The site on this DUF4240 domain-containing protein from Thermomonosporaceae poses a mixed chemical problem. Aromatic and aliphatic side chains lie among acidic ones and an arginine, so a binder has to cover greasy surface without stranding charges away from water. The binder here is a nanobody of 116 residues. All structures are computed, and every statement about binding is a prediction drawn from a modelled interface, not a measurement.

Target sequence: MAWSVALACASAGEPTEVFRPGLVPDPDAAAAIARGLYPADTLTETGDTVLDFALWPYEDELFVGAFERALLLCDRRLFCLDDDARRIADTAAAALPGSRCGVLVLHTVIRGCWFRWYESGELRRDVFVTAEDGVVVDQGERLPAERPFWRAIDAGAPDVPLPFDPEEFGLALAEEHMFGRGIADRGKDGFLPLELPLRRFKHA

Starting nanobody: EVKLVESGGGLVQPGGSLRLSCAASGSKVNFKPMGWYRQTPGKQRDLVADIGFGGSTRYGDSVKGRFTISRDNTKNTVYLQMNSLKPEDTAVYYCYGRLGDDRDYWGQGTQVTVSS

This is the structural model for those sequences.
């Protein structure tokens, strides 16, 4: 178990056509999204980073990467799985018109995966699984990348709460539906999702 | 108890090389970023290099092209290969890492001295 992730990723178009070399960050759009998400907070812009350093923010950090046809948002508060986390997910999903948005939380300590899928700002899928508690949330229509994982459960599940690895489940969803490639896979075109630029904001 | 333990420091002549290692113990999960800072007496710690869990690297300007950071996530260990060492590289080198508990972890430091 390796990855800790608190990420919303939206694209207006096929992920493989959106996430490719030459993406130009728009820091003014990133700031507008950050301030819209936390209008009562004082947010200080504190520089730039890449996704690999942003995936698991501290509670006082927010990362936003805004592009013409894509949005990345990393916020530790997504992990709380409460009304505020849902608000953050809904806001990210609505921020890019006509987009599809995946929200992925991976937590290595509890070995859990929370995934939400939105189409044009409308929630279509909400799933939360953990190695210890099994299937905690299972709402909406299963996405194509989920189907191999559910076969063991649908066939009368073995003697464990979850017969698959939550991390593998979440990474498969991110690959198929969010980025069009593995988050750490550098393509022949030289593109690597982990190198996508994000703007850092700090709560006062 | 979670610990970061550095090794590989020492005395070397200008133009020489050293390899630092930092091993994490007492954690069931990998540090997310890991890296190296250095400090000379009376000054703040400066970033030398760090590396994300996925292998993305950042370097301080004074070491780019001379130092290389790498990590082995199976051993929860980070390495710093230091080539073309200069007297200005003389410092205490501290291993650094961040876990998902919002805490920064620091090693005890290892002395690197570059002198004739």
């Amino acid at each position: 178990m390796a990855w800790s992730v608190a990420l919303a990723c939206a694209s207006a178009g096929e992920p493989t056509e959106v996430f490719r070399p030459g993406l130009v960050p728009d820091p003014d759009a990133a700031a507008a999204i950050a301030r819209g998400l936390y209008p009562a907070d004082t947010l200080t812009e504190t520089g730039d980073t890449v996704l690999d350093f942003a995936l698991w923010p501290y509670e006082d950090e927010l990362f936003v990467g805004a592009f013409e046809r894509a949005l990345l948002l990393c916020d530790r508060r997504l992990f709380c799985l409460d009304d505020d986390a849902r608000r953050i997910a809904d806001t990210a999903a609505a921020a890019l018109p006509g987009s599809r948005c995946g929200v992925l939380v991976l937590h290595t300590v509890i070995r859990g995966c929370w995934f939400r899928w939105y189409e044009s700002g409308e929630l279509r899928r909400d799933v939360f699984v953990t190695a210890e508690d099994g299937v905690v949330v299972d709402q909406g229509e299963r996405l194509p990348a989920e189907r191999p994982f559910w076969r063991a459960i649908d066939a009368g599940a073995p003697d464990v709460p979850l017969p698959f690895d939550p991390e593998e489940f979440g990474l498969a969803l991110a690959e198929e539906h969010m980025f069009g490639r593995g988050i750490a896979d550098r393509g022949k075109d030289g593109f690597l999702p982990l190198e996508l630029p994000l703007r850092r904001f700090k709560h006062a | 108890e979670v610990k970061l333990v550095e090794s590989g420091g020492g005395l070397v002549q200008p133009g020489g090389s050293l390899r630092l290692s930092c091993a994490a113990s007492g954690s069931k999960v990998n540090f997310k970023p890991m890296g190296w800072y250095r400090q000379t007496p009376g000054k703040q710690r400066d970033l030398v290099a760090d590396i994300g869990f996925g292998g993305s690297t950042r370097y301080g300007d004074s070491v780019k092209g001379r130092f290389t950071i790498s990590r082995d996530n199976t051993k929860n260990t980070v390495y710093l290969q230091m080539n073309s060492l200069k007297p200005e590289d003389t410092a205490v080198y501290y291993c650094y890492g961040r876990l998902g508990d919002d805490r920064d972890y620091w090693g005890q430091g290892t002395q690197v001295t570059v002198s004739s």

Residues are numbered sequentially along each chain, not by an antibody scheme. Each design is made from, and compared with, the best so far, called the reference.

## Design 1: Gly54Arg and Gly100Glu

Both binder glycines make backbone hydrogen bonds, Gly54 in CDR2 to target Asp52 and Gly100 in CDR3 to target Arg76. Given Gly54Arg and Gly100Glu, the binder is predicted to bind far worse. The model finds no reliable placement for it, and neither substitution can be blamed separately.

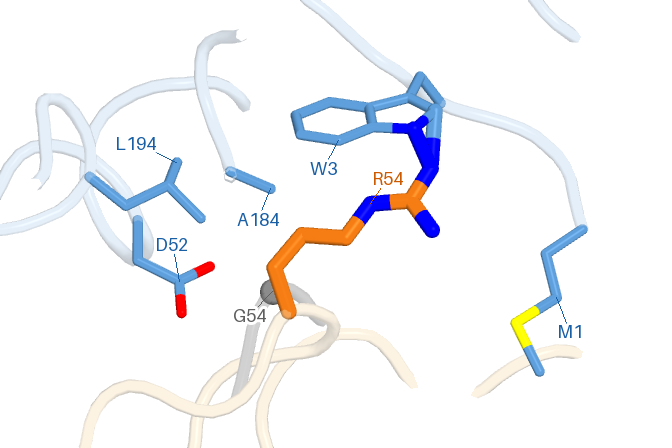
Gly54Arg near target Trp3, Asp52 and Leu194, with the old side chain gray, the new one orange and target residues blue. These views use one predicted model apiece and draw its polar contacts as dashes; only those that persist from model to model count as bonds in the text.

## Design 2: Ile51Arg

Ile51 in CDR2 only grazes target Phe53. The Ile51Arg variant shows greatly reduced predicted binding. Its position on the target is uncertain. Since isoleucine offers so little contact, its role may be to support the loop, which a long, charged side chain could disturb.

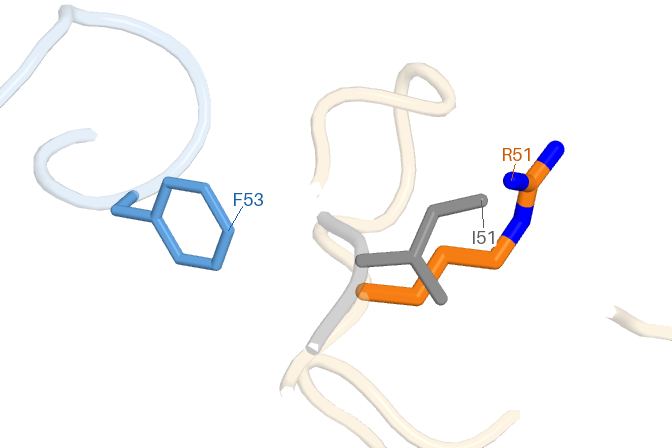
Ile51Arg with target Phe53.

## Design 3: Ser56Glu and Asp104Leu

Ser56 in CDR2 rests against target Asp52 and hydrogen-bonds to it through backbone and side chain, while Asp104 in CDR3 hydrogen-bonds to target Tyr58. The complex with Ser56Glu and Asp104Leu is predicted to be much looser than the reference. No dependable structure emerges. Glutamate could repel Asp52, and leucine's side chain cannot hydrogen-bond, so either might be responsible.

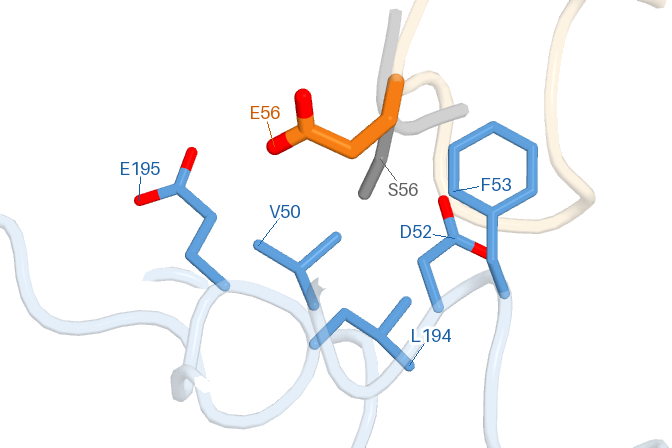
Ser56Glu near target Asp52, Phe53, Leu194 and Glu195.

## Design 4: Gly54Lys

Binder Gly54, whose backbone bonds to target Asp52, now changes alone. With Gly54Lys, the binder is expected to bind far more weakly. The modelled arrangement is unreliable, but a positive charge near an aspartate apparently does not make up for losing glycine.

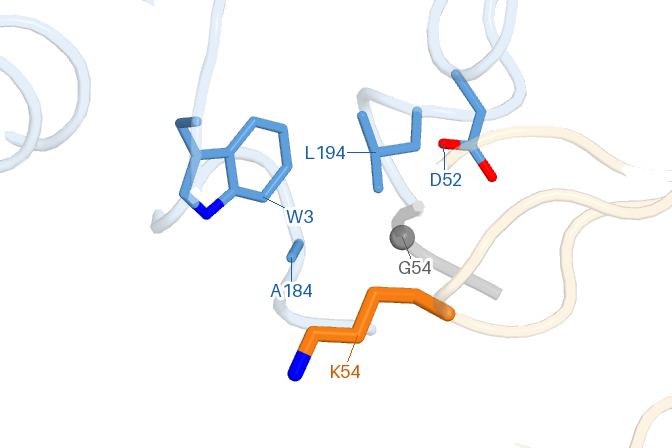
Gly54Lys near target Trp3, Asp52, Ala184 and Leu194.

## Design 5: Gly54Ile

Gly54Ile puts a branched hydrocarbon at the same backbone contact with target Asp52. This variant shows sharply reduced computed binding. It too cannot be placed with confidence. Because charged and nonpolar replacements both suffer, the loop probably needs glycine's small size or backbone freedom.

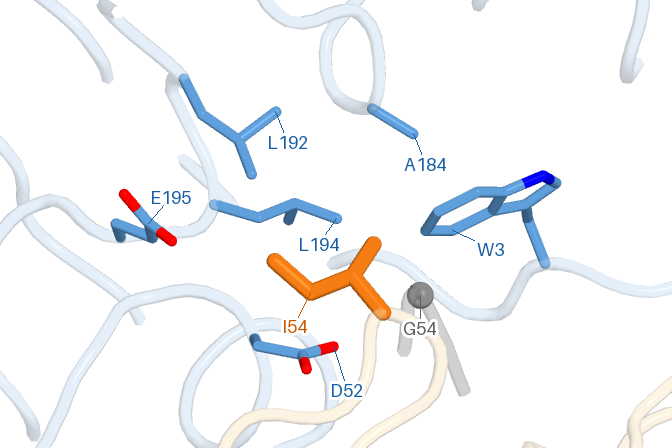
Gly54Ile near target Trp3, Asp52, Leu192 and Leu194.

## Design 6: Arg98Met

Arg98 in CDR3 lies against target Tyr58, hydrogen-bonds to it and forms a salt bridge with target Glu61. The Arg98Met complex is predicted to hold far less tightly than the reference. No clear binding mode appears. Methionine keeps a long, flexible chain, which suggests that arginine's charged, hydrogen-bonding tip matters.

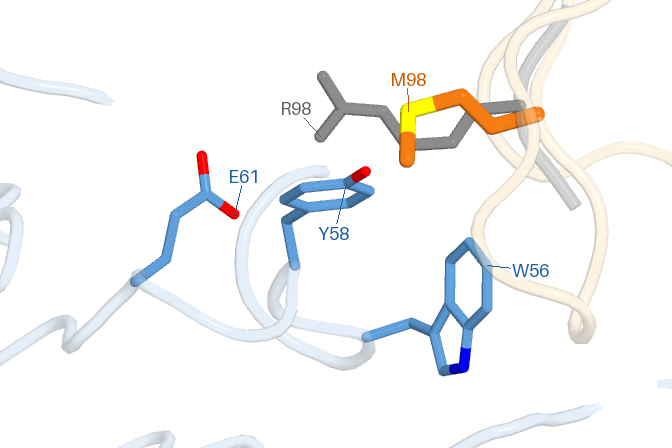
Arg98Met with target Trp56, Tyr58 and Glu61.

## Design 7: Phe53Glu

The binder's own Phe53, in CDR2, sits against target Ala2 and Trp3, with its backbone bonded to target Asp52. Given Phe53Glu, the binder is expected to bind much worse.

Glutamate keeps the backbone bond and touches target Met1 and Trp3, but is probably a poor substitute for a ring on this nonpolar patch. CDR3 also suffers: Arg98 loses its salt bridge and approaches the like charge of target Arg76, Gly100 loses its bond to that arginine, and Asp102 stops packing against target Tyr58.

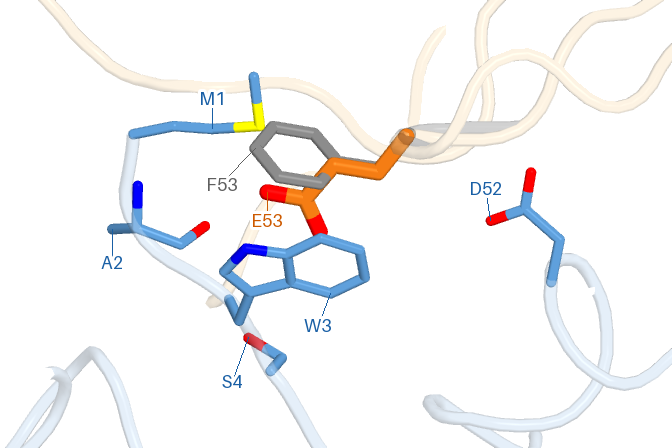
Binder Phe53Glu near target Met1, Ala2, Trp3 and Asp52.

## Design 8: Gly52Asp

Gly52 in CDR2 makes only glancing contact with target Asp52 and Phe53. The Gly52Asp variant shows much weaker predicted binding. There is no trustworthy geometry to inspect, though the added carboxylate might crowd the loop or repel target Asp52.

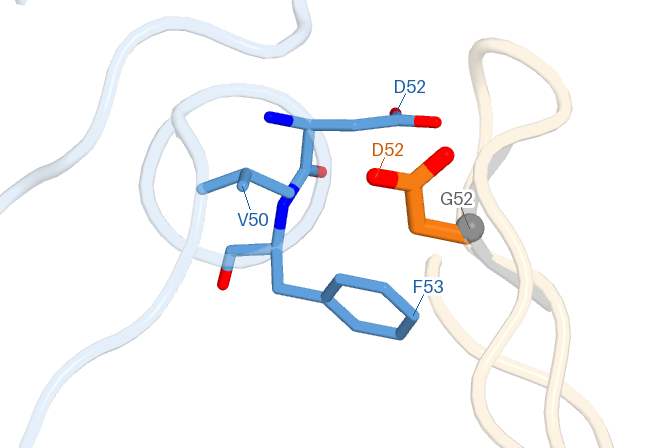
Gly52Asp laid onto the earlier design's pose, with target Val50, Asp52 and Phe53.

## Design 9: Arg98Trp

Arg98Trp sets a large aromatic group where the binder's arginine meets target Tyr58 and Glu61. The complex is computed to be far weaker than the reference. Its arrangement is unresolved, but as with methionine, nonpolar bulk seems unable to replace arginine's polar interactions.

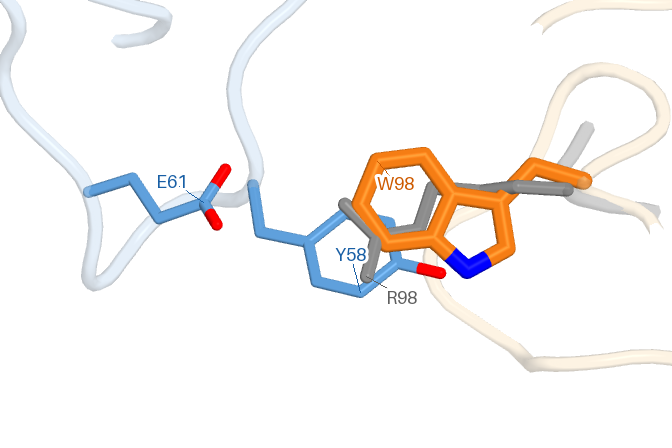
Arg98Trp laid onto the earlier design's pose, with target Tyr58 and Glu61.

## Design 10: Val29Tyr

Val29 in CDR1 scarcely reaches target Thr108. With Val29Tyr, the binder is predicted to bind better. Tyrosine packs against Thr108 and Val109 in a target loop, so its longer side chain probably covers surface that valine leaves open. This design becomes the reference.

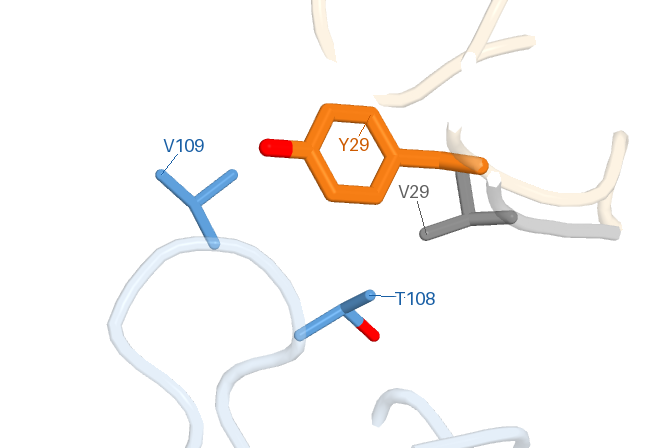
Val29Tyr with target Thr108 and Val109.

## Design 11: Ile51Ala and Phe53Arg

Binder Ile51 brushes target Phe53, while binder Phe53 contacts target Ala2 and Trp3 and bonds through its backbone to Asp52. The variant with Ile51Ala and Phe53Arg shows greatly reduced predicted binding. It has no convincing placement. Lost loop support and lost aromatic packing are both plausible causes.

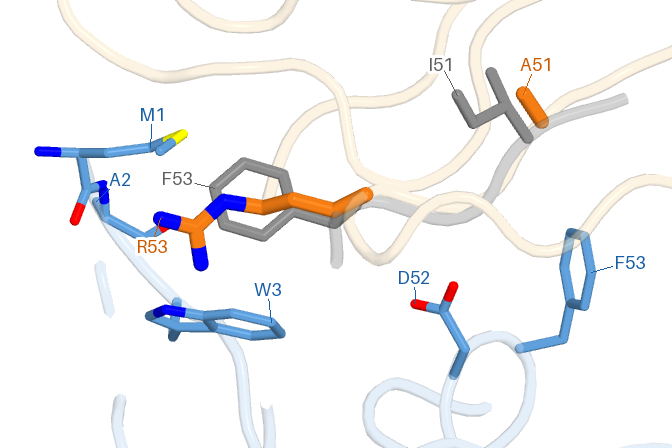
Binder Phe53Arg and Ile51Ala near target Ala2, Trp3, Asp52 and Phe53.

## Design 12: Pro33Val

Pro33 in CDR1 rests on target Phe53. The Pro33Val complex is predicted to be less tight than the reference. Valine keeps that contact, but binder Lys32 loses its hydrogen bond to the backbone of target Ala2, and binder Asp102 no longer packs against target Glu59. Proline's rigidity may help position its neighbours.

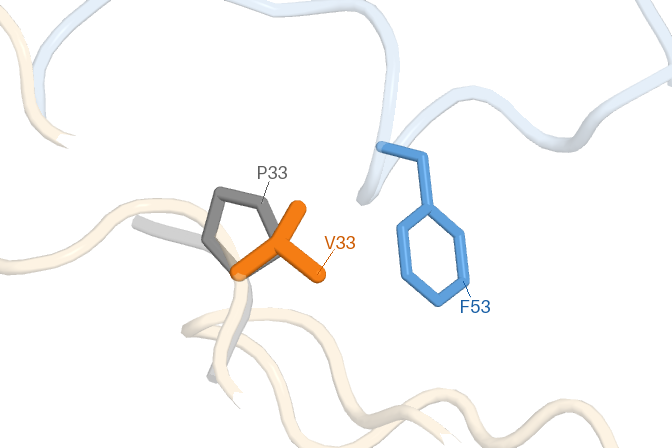
Pro33Val with target Phe53.

## Design 13: Phe53Leu

Phe53Leu replaces the binder's ring against target Ala2 and Trp3 with a smaller hydrocarbon. With this substitution, the binder is expected to bind worse. Leucine retains only Trp3, and the backbone bond to target Asp52 disappears. Hydrogen bonds from binder Lys32 to target Ser4 and binder Gly100 to target Arg76 also go. Hydrophobicity alone seems insufficient without the ring's size and shape.

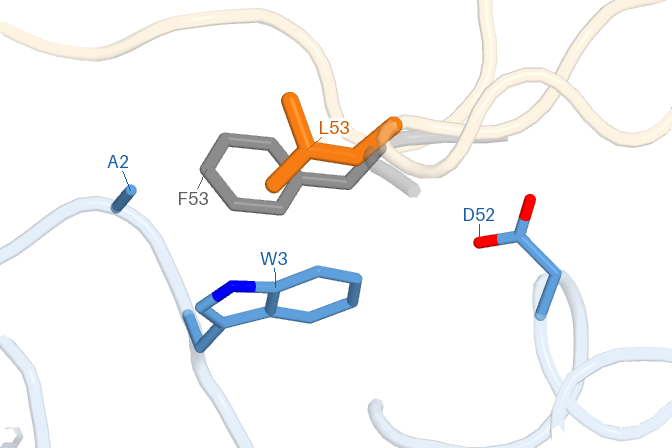
Binder Phe53Leu with target Ala2, Trp3 and Asp52.

## Design 14: Gly100Val

Binder Gly100 offers just a backbone hydrogen bond to target Arg76. The Gly100Val variant shows improved predicted binding. Valine gives up that bond and settles against target Trp56 and Val109. Binder Arg98 gains contact with target Trp56 and a bond to the Pro57 backbone, although it loses the Glu61 salt bridge and nears Arg76. The added packing apparently outweighs these costs, and Gly100Val joins Val29Tyr in the reference.

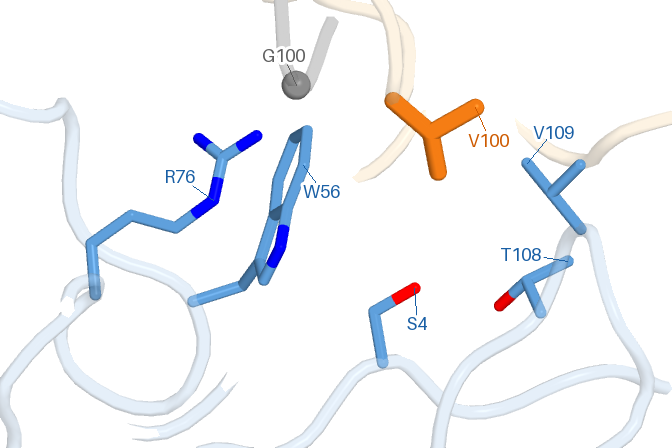
Gly100Val near target Trp56, Arg76 and Val109.

## Design 15: Arg98Ser

Binder Arg98 now bonds to the backbones of target Trp56 and Pro57 and lies against Trp56 and Tyr58, close to Arg76. The Arg98Ser complex is expected to be weaker than the reference.

Serine touches and hydrogen-bonds to Tyr58 alone. Binder Val100 and Asp102 gain hydrogen bonds, but Val100 leaves target Val109, and binder Lys32 loses its bond to target Ala2. Since this reference has no Glu61 salt bridge, arginine's value probably includes its reach and hydrogen bonding.

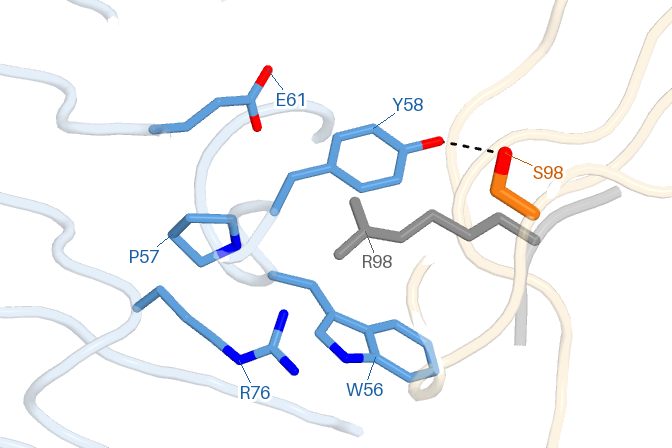
Arg98Ser near target Trp56, Pro57, Tyr58 and Glu61.

## Design 16: Ser56Val and Leu99Ala

Binder Ser56 touches and hydrogen-bonds to target Asp52, while Leu99 in CDR3 only skims target Trp56. Given Ser56Val and Leu99Ala, the binder is predicted to bind better.

Valine loses the side-chain hydrogen bond, keeps the backbone one and nestles among target Asp52, Phe53, Leu194 and Glu195. Ala99 remains marginal, and binder Arg58 gains a hydrogen bond to target Thr49. Broader packing is a plausible explanation, but neither substitution is tested alone. Both are kept.

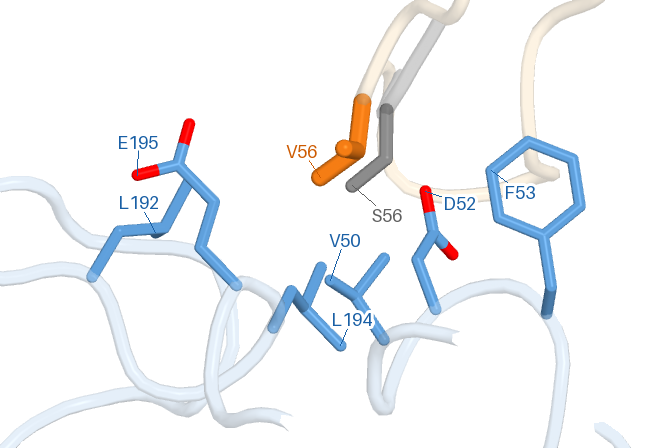
Ser56Val near target Asp52, Phe53, Leu194 and Glu195.

## The resulting nanobody

Design 16 is the best overall. It carries Val29Tyr, Ser56Val, Leu99Ala and Gly100Val, and is predicted to bind far better than the start, with a confidently modelled interface.

Final sequence: EVKLVESGGGLVQPGGSLRLSCAASGSKYNFKPMGWYRQTPGKQRDLVADIGFGGVTRYGDSVKGRFTISRDNTKNTVYLQMNSLKPEDTAVYYCYGRAVDDRDYWGQGTQVTVSS

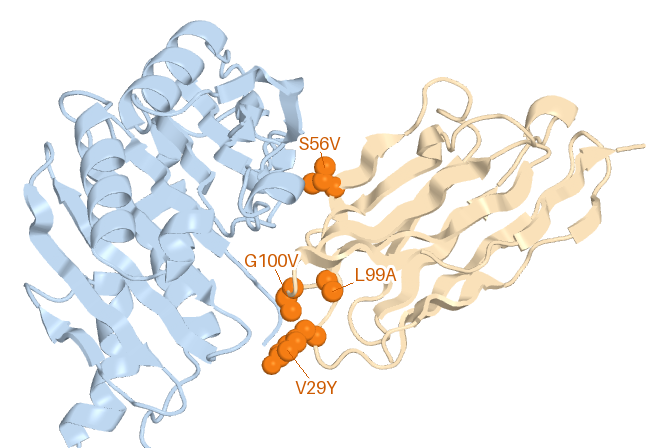
The whole final complex, with the target pale blue, the binder pale orange and side chains that differ from the start as orange spheres.

## What this target wants

In CDR2, the predictions favor backbone hydrogen bonds from binder positions 54 to 56 to target Asp52, with glycine kept at 52 and 54 and isoleucine at 51. They favor an aromatic ring at binder position 53, against target Ala2 and Trp3. Target Phe53 is covered by binder Pro33, Asp50, Val56 and Arg58, and proline is preferred to valine at 33.

In CDR3, they favor arginine at 98, which in the final model bonds to the backbone of target Trp56, lies against Tyr58 and again pairs with Glu61. Binder Asp102 and Asp104 add polar contacts to target Arg76 and Tyr58, though neither is varied alone.

Predicted gains accompany uncharged side chains that add packing: tyrosine at 29, valine at 100, and valine at 56 together with alanine at 99. Val100's packing is not evident in the final model, so that explanation is tentative. The predictions argue against new charges at binder positions 51 to 54, bulk at 54, and trading Arg98 for a short or nonpolar side chain.